Engineer: How does a nanobody grip a surface crowded with arginines, with an acidic residue among them and a greasy patch of leucines alongside? The like charges repel one another and hold water, the lone acid needs a partner of its own, and the leucines want to be covered. That is the site on our target, ribonuclease VapC from Bacteria, the toxin half of a toxin-antitoxin pair.

Target sequence, VapC: MTRVVVDTSAWSLALRRRRPQPSSPIVQKLAALLGDGPPIVLLGIIVQELLQGLRSPGQFKRVLQALAPFPLLEPTREDYIEAARLRNTCAANGIQAGTIDCLIATLCLRRDCLLLTADADFEAIARHTPLRLL
Starting nanobody, the first parent sequence: QVQLQESGGGLVQAGGSLRLSCAASRSVSSFISMNWYRQPPGMQRELVATIQRDDFTAYADSVKGRFTISRDRARNTVYLQMNSLKPEDTGVYYCNARELKDVGSKIEEYWGQGTQVTVSS

Predicted starting complex, target first:
């Protein structure tokens, strides 16, 4: 019943890597979401990160089309402010979380979403926040 | 701290409609979601509908197309319009709110006392 944000690291494992395999729990979880799971949502920065690394026009178009069914969450001014607070809190606790990771985590928190990610930095954030990882 | 009061429950025949209301005792601007749960007789409480801060809504499969969640921010109230009711919809309906005051705090959950919905065949 809860929306799932899938970050760049998780999408990359499924879309740009050959042959997702059961040995990747993230790919298994994404496959379950695509089947009969909770709705997937995108963030604009995740769309940008996925596309900006693609040099082939054909590959760019293929990924763009694969992402088309999923709605975008749009950040508000308050979301950006809270993402800055999160980054300051992380720094104060010795967590090296980047600007984009803090924005993603903040949106998940403020929109009551789960996060599917292969990036270990979010595990550190989740130990200090109510961020829920799928 | 936050009180949630449900109303609008009752007895209705199958095929009928009810509108539940959940009034919050203060502004809901810090709520990340407000939710309707139900507890059928002898069963566990289950999530029925959610409305999130950005007005995203979602429904359990068993109620999709029949139930609609909505919000009146000025009245600090969330509604559940229940149409085409079935005997299986019988249960105690609970309002729930999840509050995040800032991204570094814990999520607080608030529950109403519930309102009985009984759908007769």
């Amino acid at each position: 019943m809860t929306r799932v944000v899938v970050d760049t690291s998780a999408w990359s494992l499924a879309l740009r890597r050959r042959r997702p395999q059961p040995s990747s729990p993230i790919v298994q979880k994404l496959a379950a979401l695509l089947g009969d799971g909770p709705p997937i949502v995108l963030l604009g920065i995740i769309v940008q990160e996925l596309l900006q690394g693609l040099r082939s026009p054909g590959q760019f178009k293929r990924v763009l089309q694969a992402l088309a069914p999923f709605p975008l969450l749009e950040p508000t001014r308050e979301d950006y402010i809270e993402a800055a607070r999160l980054r300051n809190t992380c720094a104060a606790n010795g967590i090296q979380a980047g600007t984009i990771d803090c924005l993603i985590a903040t949106l998940c928190l403020r929109r009551d979403c789960l996060l599917l990610t292969a990036d270990a930095d979010f595990e550190a954030i989740a130990r200090h926040t109510p961020l829920r990882l799928l | 701290q936050v009180q949630l009061q449900e109303s609008g429950g009752g007895l209705v025949q199958a095929g009928g409609s009810l509108r539940l209301s959940c009034a919050a005792s203060r502004s809901v601007s810090s709520f990340i979601s407000m939710n309707w749960y139900r507890q059928p007789p002898g069963m566990q409480r289950e999530l029925v509908a959610t409305i999130q801060r950005d007005d995203f809504t979602a429904y359990a499969d068993s109620v999709k197309g029949r139930f609609t969640i909505s919000r009146d921010r000025a009245r600090n109230t969330v509604y559940l319009q229940m149409n085409s009711l079935k005997p299986e919809d019988t249960g105690v309906y609970y309002c729930n709110a999840r509050e995040l005051k800032d991204v570094g705090s814990k999520i607080e959950e608030y529950w109403g006392q519930g309102t009985q919905v009984t759908v007769s065949s």

Analyst: Numbering runs sequentially along each chain, so it won't match the usual antibody schemes. The structures are modelled, and each verdict on binding is computed too, from how a structure prediction model scores the interface; nothing here is measured.

Engineer: The first mutant carries I32->E in CDR1 and R98->H in CDR3. One brings in a negative charge; the other trades arginine for a weaker base. What happens?

Analyst: It is expected to be a much weaker binder, so the parent sequence stays. In the parent, I32 packs against the target's R110 and D112, while R98 forms a salt bridge with D112 despite sitting near the like-charged R132. The mutant has no reliable placement on the target, so its new contacts can't be read. A likely factor is that E32 would sit close to D112, acid against acid, but the two mutations aren't separated.

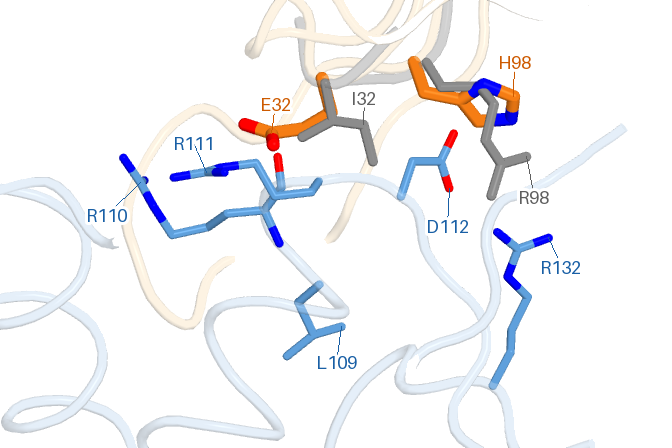
I32->E and R98->H laid onto the earlier design's pose, with the old side chains in gray, the new ones in orange and target residues including R110, D112 and R132 in blue. Throughout, dashed lines are the polar contacts of just the one model drawn; the text counts only contacts that most of the models share.

Engineer: Now R98->H again, this time with R53->Y in CDR2, which swaps a charged chain for an aromatic one.

Analyst: A large predicted loss, and the parent sequence is kept. R53 sits near the target's R110, positive facing positive, so removing its charge might look harmless. But R98->H also puts the salt bridge to D112 at risk, since histidine is often uncharged. That may be the cause, though the model gives no dependable pose to check it against.

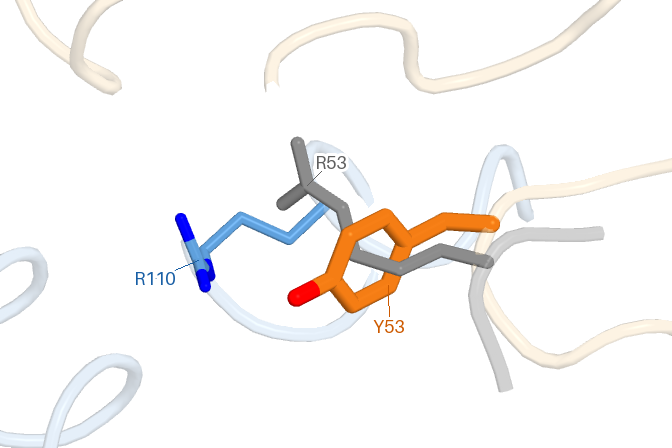
Close-up of R53->Y near the target's R110.

Engineer: Next is S33->D in CDR1 with Y59->N at the end of CDR2. Serine becomes an acid, and tyrosine a small amide.

Analyst: This mutant is predicted to destabilize the complex severely, and the parent sequence is unchanged. S33 hydrogen-bonds to the target's D112, while Y59 only grazes M1. An aspartate at 33 would probably be repelled by D112, which makes it the likelier culprit, but the pair was tried together.

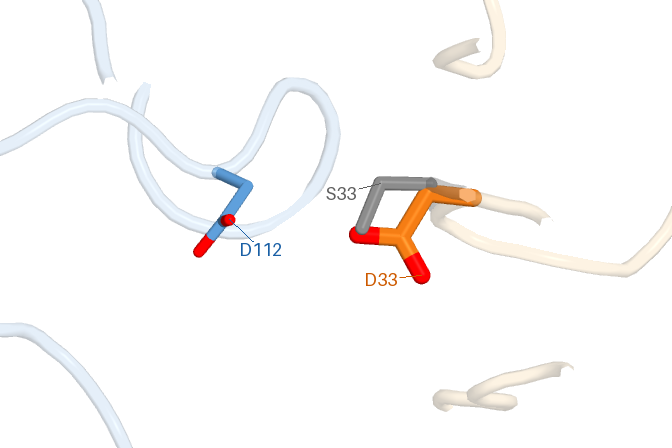
Close-up of S33->D beside the target's D112.

Engineer: What about D54->L and Y59->K in CDR2, with S105->G in CDR3?

Analyst: Far inferior by the score, so none of the three is carried forward. D54 is the binder's acid among the arginines, with salt bridges to the target's R3 and R111. Leucine can't form those, which plausibly accounts for much of the loss. Y59 and S105 make only slight contacts in the parent, with M1 and P130 respectively.

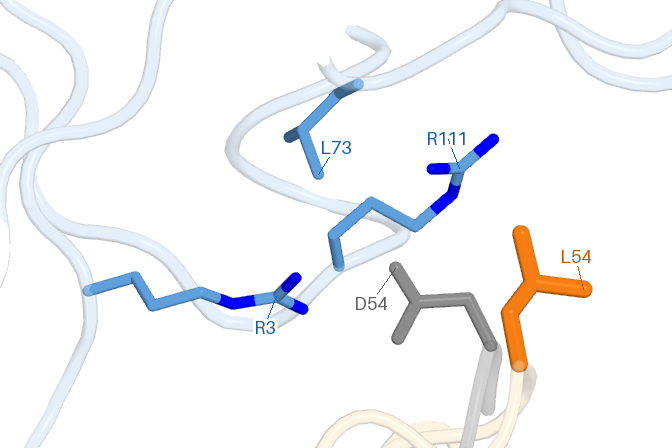
D54->L laid onto the earlier design's pose, with the target's R3, L73 and R111.

Engineer: Then I32->R in CDR1 with Q52->W in CDR2: a positive charge at one position, a large aromatic at the other.

Analyst: Deleterious, by a wide margin, in the prediction; the parent sequence stands. I32 gives a greasy contact to R110 and D112, and Q52 hydrogen-bonds to R3 and to the backbone of D112. The model can't place the mutant with confidence. Swapping a greasy residue for a charged one at 32 may hurt, as it may have with glutamate, but tryptophan could equally be to blame.

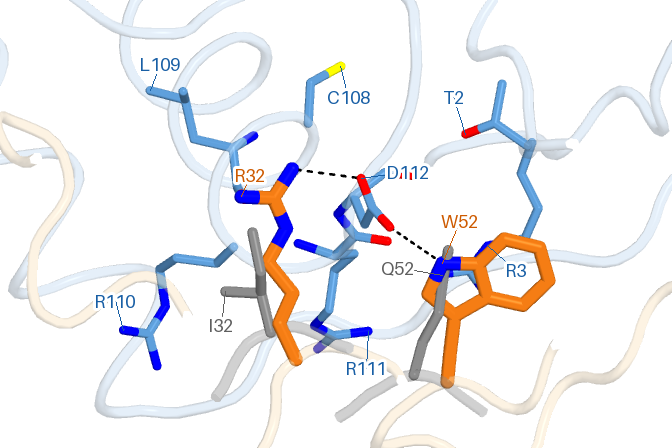
Close-up of I32->R and Q52->W, with target residues including R3, R110, R111 and D112.

Engineer: A single mutation now: V103->F in CDR3. It stays greasy but becomes much larger.

Analyst: It is expected to be a weaker binder, though the pose survives, and valine stays in the parent sequence. V103 packs against the target's L86, T106, L109 and R110. F103 gives up all four and rests on R85 instead, while L100 picks up R110. The larger ring seems not to fit the valine's place in this version of the loop.

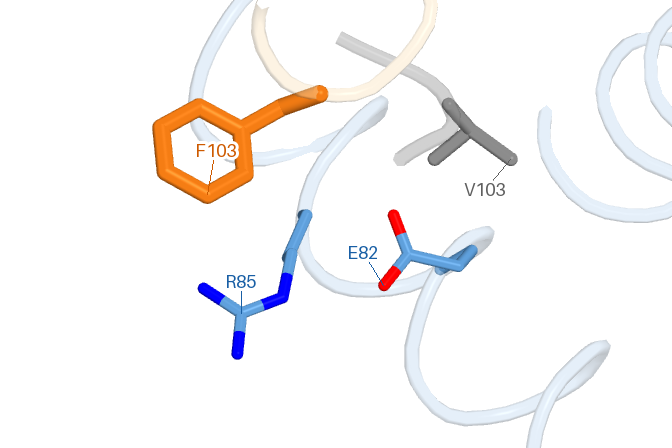
V103->F, with the old binder laid onto the new pose and the target's E82 and R85 shown.

Engineer: R98->S, alone. The long positive chain becomes a short neutral one.

Analyst: That costs a great deal: the complex is predicted to be far less stable, and R98 is retained. Because nothing else changes, the loss belongs to this position. Serine can't replace the salt bridge to D112, and losing it appears to outweigh any relief from the nearby R132.

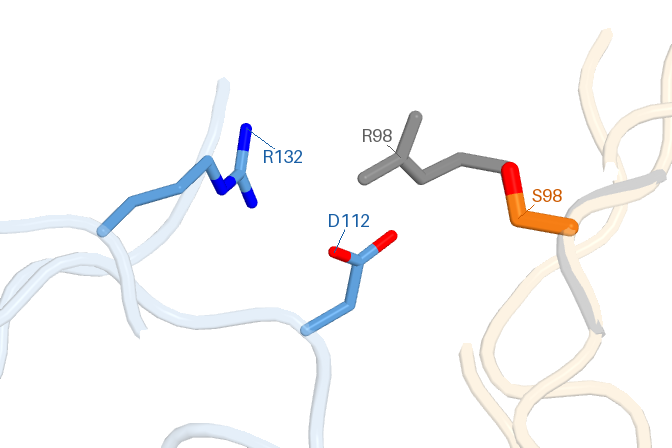
R98->S laid onto the earlier design's pose, with the target's D112 and R132.

Engineer: Three at once: R53->W and F56->R in CDR2, and S105->I in CDR3.

Analyst: Much weaker binding is expected, and the parent sequence holds. F56 packs against the target's R3, so an arginine there would set positive against positive, a reasonable suspect. R53 lies near R110 and S105 skims P130, but with no trustworthy pose and three mutations, the blame can't be divided.

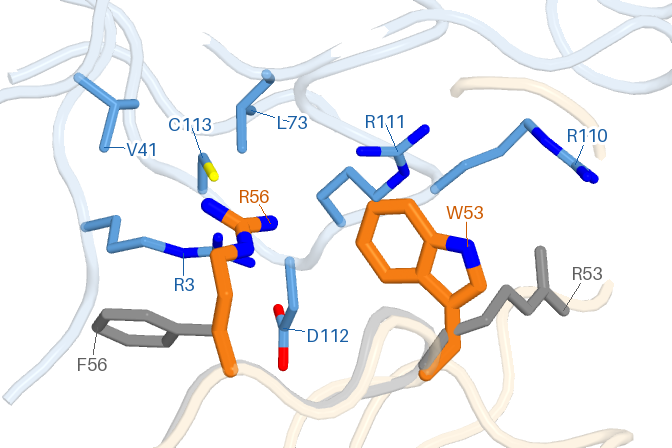
R53->W and F56->R laid onto the earlier design's pose, with target residues including R3, R110, R111 and D112.

Engineer: R53->Q and Y59->N in CDR2, plus S105->T in CDR3. These are milder, mostly polar swaps.

Analyst: Predicted to be neutral, so the parent sequence is not replaced. Q53 no longer sets a like charge against R110 and touches it only lightly. N59 still brushes M1, and T105 reaches T89, H128, T129 and P130 without gripping any of them. Meanwhile V103 loses its packing on L86, T106 and L109 and gains R85. The contacts don't show why the sum comes out even, but Y59->N is evidently tolerable in this company.

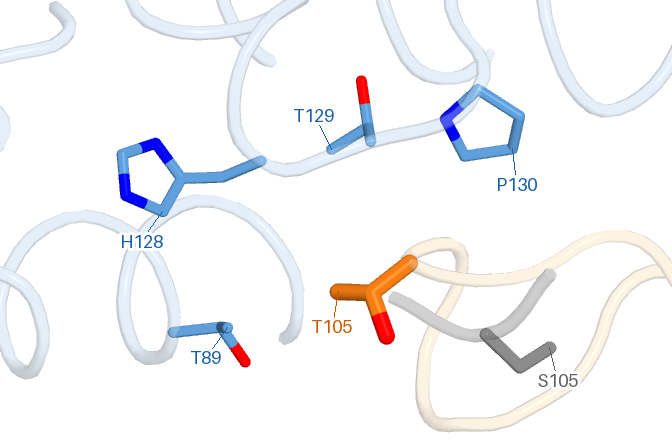
Close-up of S105->T near the target's T89, H128, T129 and P130.

Engineer: V103->L with I107->V, both in CDR3. One greasy side chain grows and the other shrinks.

Analyst: No real change by the score, and the parent sequence remains. L103 keeps all of valine's contacts and adds E82, V107 still packs on P130, and L100 now packs there too. The extra contacts bring no predicted benefit, perhaps because the greasy surface was already covered.

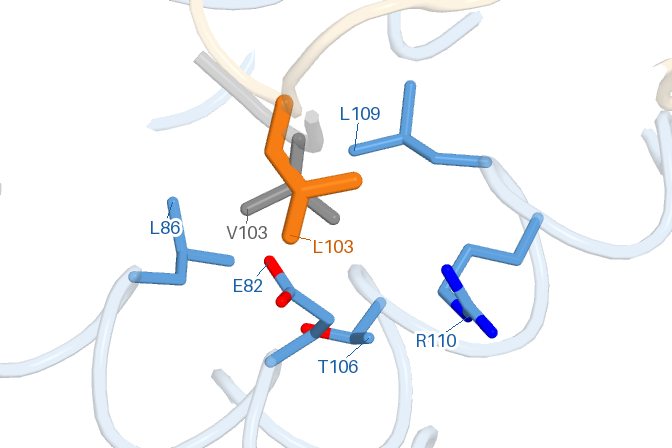
Close-up of V103->L, with the target's E82, L86, T106, L109 and R110.

Engineer: Staying in CDR3: V103->Y and G104->R, an aromatic with a hydroxyl next to a new positive charge.

Analyst: A predicted loss, plain but not a collapse; neither mutation is kept. Y103 holds L86 and L109 and gains E82, but gives up T106 and R110. R104 only skims T89 and H128, and L100 gains P130. Another positive charge may be poorly suited to so basic a surface, though the tyrosine could also be responsible.

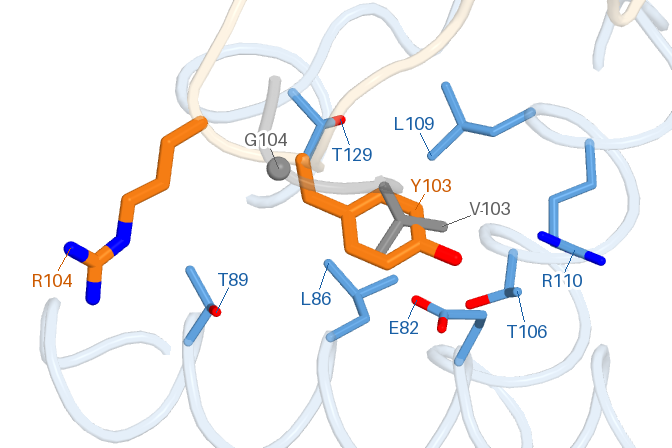
Close-up of V103->Y and G104->R, with target residues including E82, L86, T89 and L109.

Engineer: Q52->S in CDR2, by itself. The chain is shortened but can still hydrogen-bond.

Analyst: This one is superior by the score, and S52 enters the parent sequence. Q52 bonded to both R3 and the backbone of D112; S52 keeps only the bond to R3. The contacts don't explain a gain that comes with one bond fewer. A smaller side chain may simply sit more easily here.

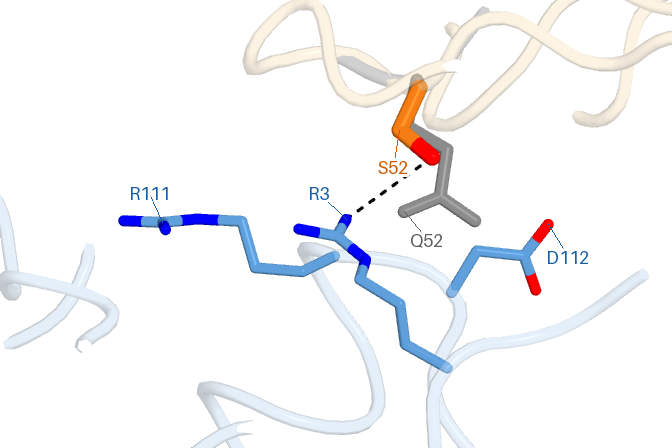
Close-up of Q52->S, with the target's R3, R111 and D112.

Engineer: On that new parent: I32->Y and S33->D in CDR1, with A58->N in CDR2.

Analyst: A steep predicted loss, so S52 remains the only change carried. S33 bonds to and packs on D112, I32 packs on R110 and D112, and A58 packs on M1. Here too D33 would face D112, like charge to like, which fits the earlier failure with aspartate. I32->Y and A58->N may contribute, and the lack of a settled pose leaves that open.

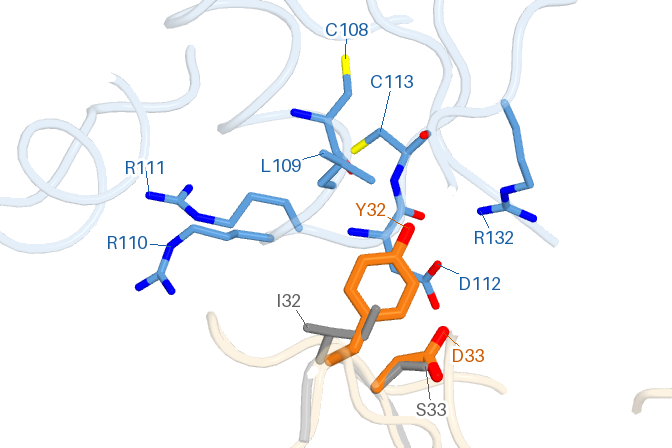
I32->Y and S33->D laid onto the earlier design's pose, with target residues including R110, R111 and D112.

Engineer: T50->V at the start of CDR2, with G104->S in CDR3.

Analyst: The pair is predicted to be beneficial, and both join S52 in the parent sequence. T50 only grazed the target's M1, whereas V50 packs on it, a sensible match of greasy with greasy. S104 lightly touches T89 as well as H128. Which mutation matters more is unresolved.

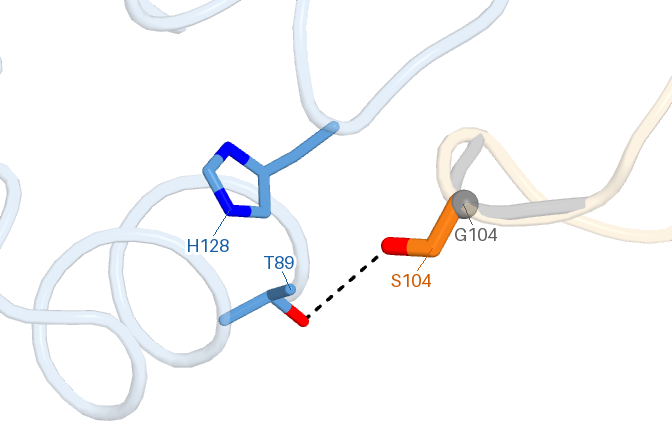
Close-up of G104->S near the target's T89 and H128.

Engineer: Both of those loops again: S52->L in CDR2 and S104->Q in CDR3.

Analyst: Expected to bind far more weakly; the parent sequence keeps both serines. S52 lies lightly against R3 and R111, and S104 against T89 and H128. Leucine can't hydrogen-bond and offers little to two arginines, a possible reason. The model finds no firm arrangement, and Q104 may share the blame.

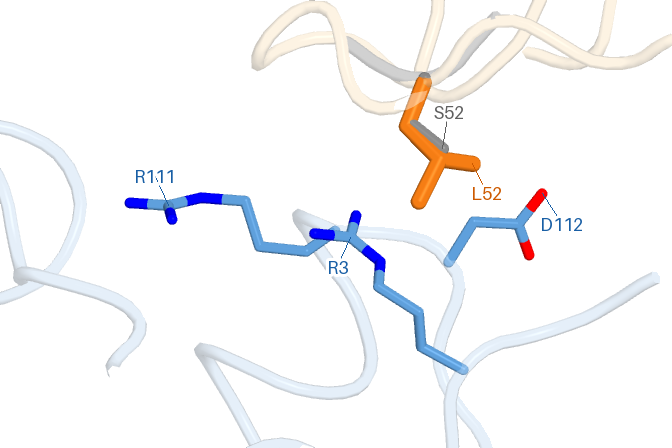
S52->L laid onto the earlier design's pose, with the target's R3, R111 and D112.

Engineer: R53->Q in CDR2, with V103->F and K106->P in CDR3. Phenylalanine returns at 103, now in a changed background.

Analyst: The trio is predicted to stabilize the complex, and all three mutations are carried forward. Q53 gives up a hydrogen bond to the backbone of R110 but also the like charge beside it. F103 now packs on E82, R85, L86 and L109, far more than the same residue managed alone. P106 brushes P130, where K106 had no steady contact, while L100 loses its packing there. The fuller greasy contact at 103 is a plausible source of the gain, but no mutant isolates it.

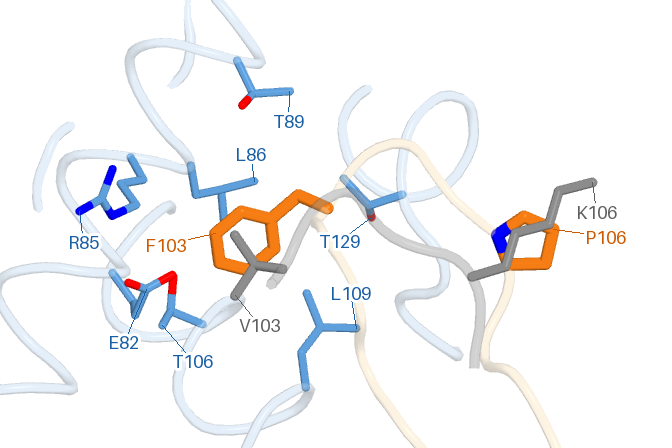
Close-up of V103->F and K106->P, with target residues including E82, R85, L86 and L109.

Engineer: Which sequence stands as the best, and what does it teach?

Analyst: It is this latest parent, carrying T50->V, Q52->S, R53->Q, V103->F, G104->S and K106->P. It is predicted to be a far stronger binder than the start, with a confidently modelled interface.

Best design: QVQLQESGGGLVQAGGSLRLSCAASRSVSSFISMNWYRQPPGMQRELVAVISQDDFTAYADSVKGRFTISRDRARNTVYLQMNSLKPEDTGVYYCNARELKDFSSPIEEYWGQGTQVTVSS

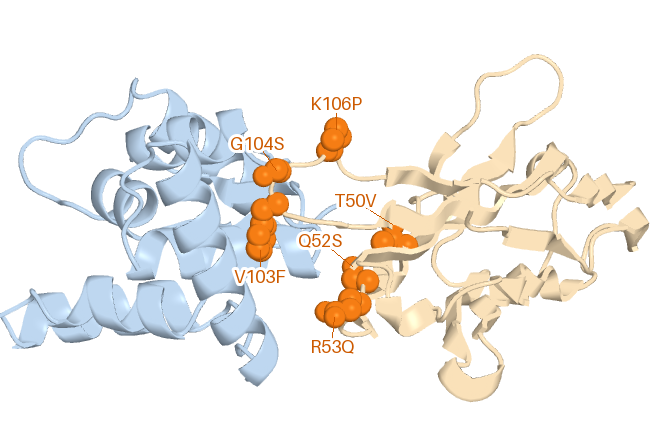
The whole final complex, target in pale blue and binder in pale orange, with the side chains that differ from the start as orange spheres.

Engineer: So what does this target want from a binder?

Analyst: The predictions favor charges matched one to one. Position 98 wants an arginine for the target's D112; serine alone there was heavily penalized. Position 54 holds an acid against R3 and R111, and its one replacement, leucine, failed in company. Position 33 suits a small polar residue beside D112, and aspartate failed there twice, each time with other mutations.

Greasy contacts fill in around those pairs. I32 covers R110 and D112, and glutamate, arginine and tyrosine all failed in its place, though never alone. V50, L47 and A58 meet M1, F56 meets R3 and P39, and L100 and I107 cover L109 and P130. Position 103 wants a greasy side chain, but its best size depends on the surrounding loop: phenylalanine was worse alone and part of a gain later.

At 52, the predictions favor small and polar: serine helped by itself, while tryptophan and leucine appeared only in failed combinations. Glutamine is acceptable at 53, and serine at 104. What to avoid is acid beside D112, extra positive charge near the arginines, and any trade that costs R98 its salt bridge.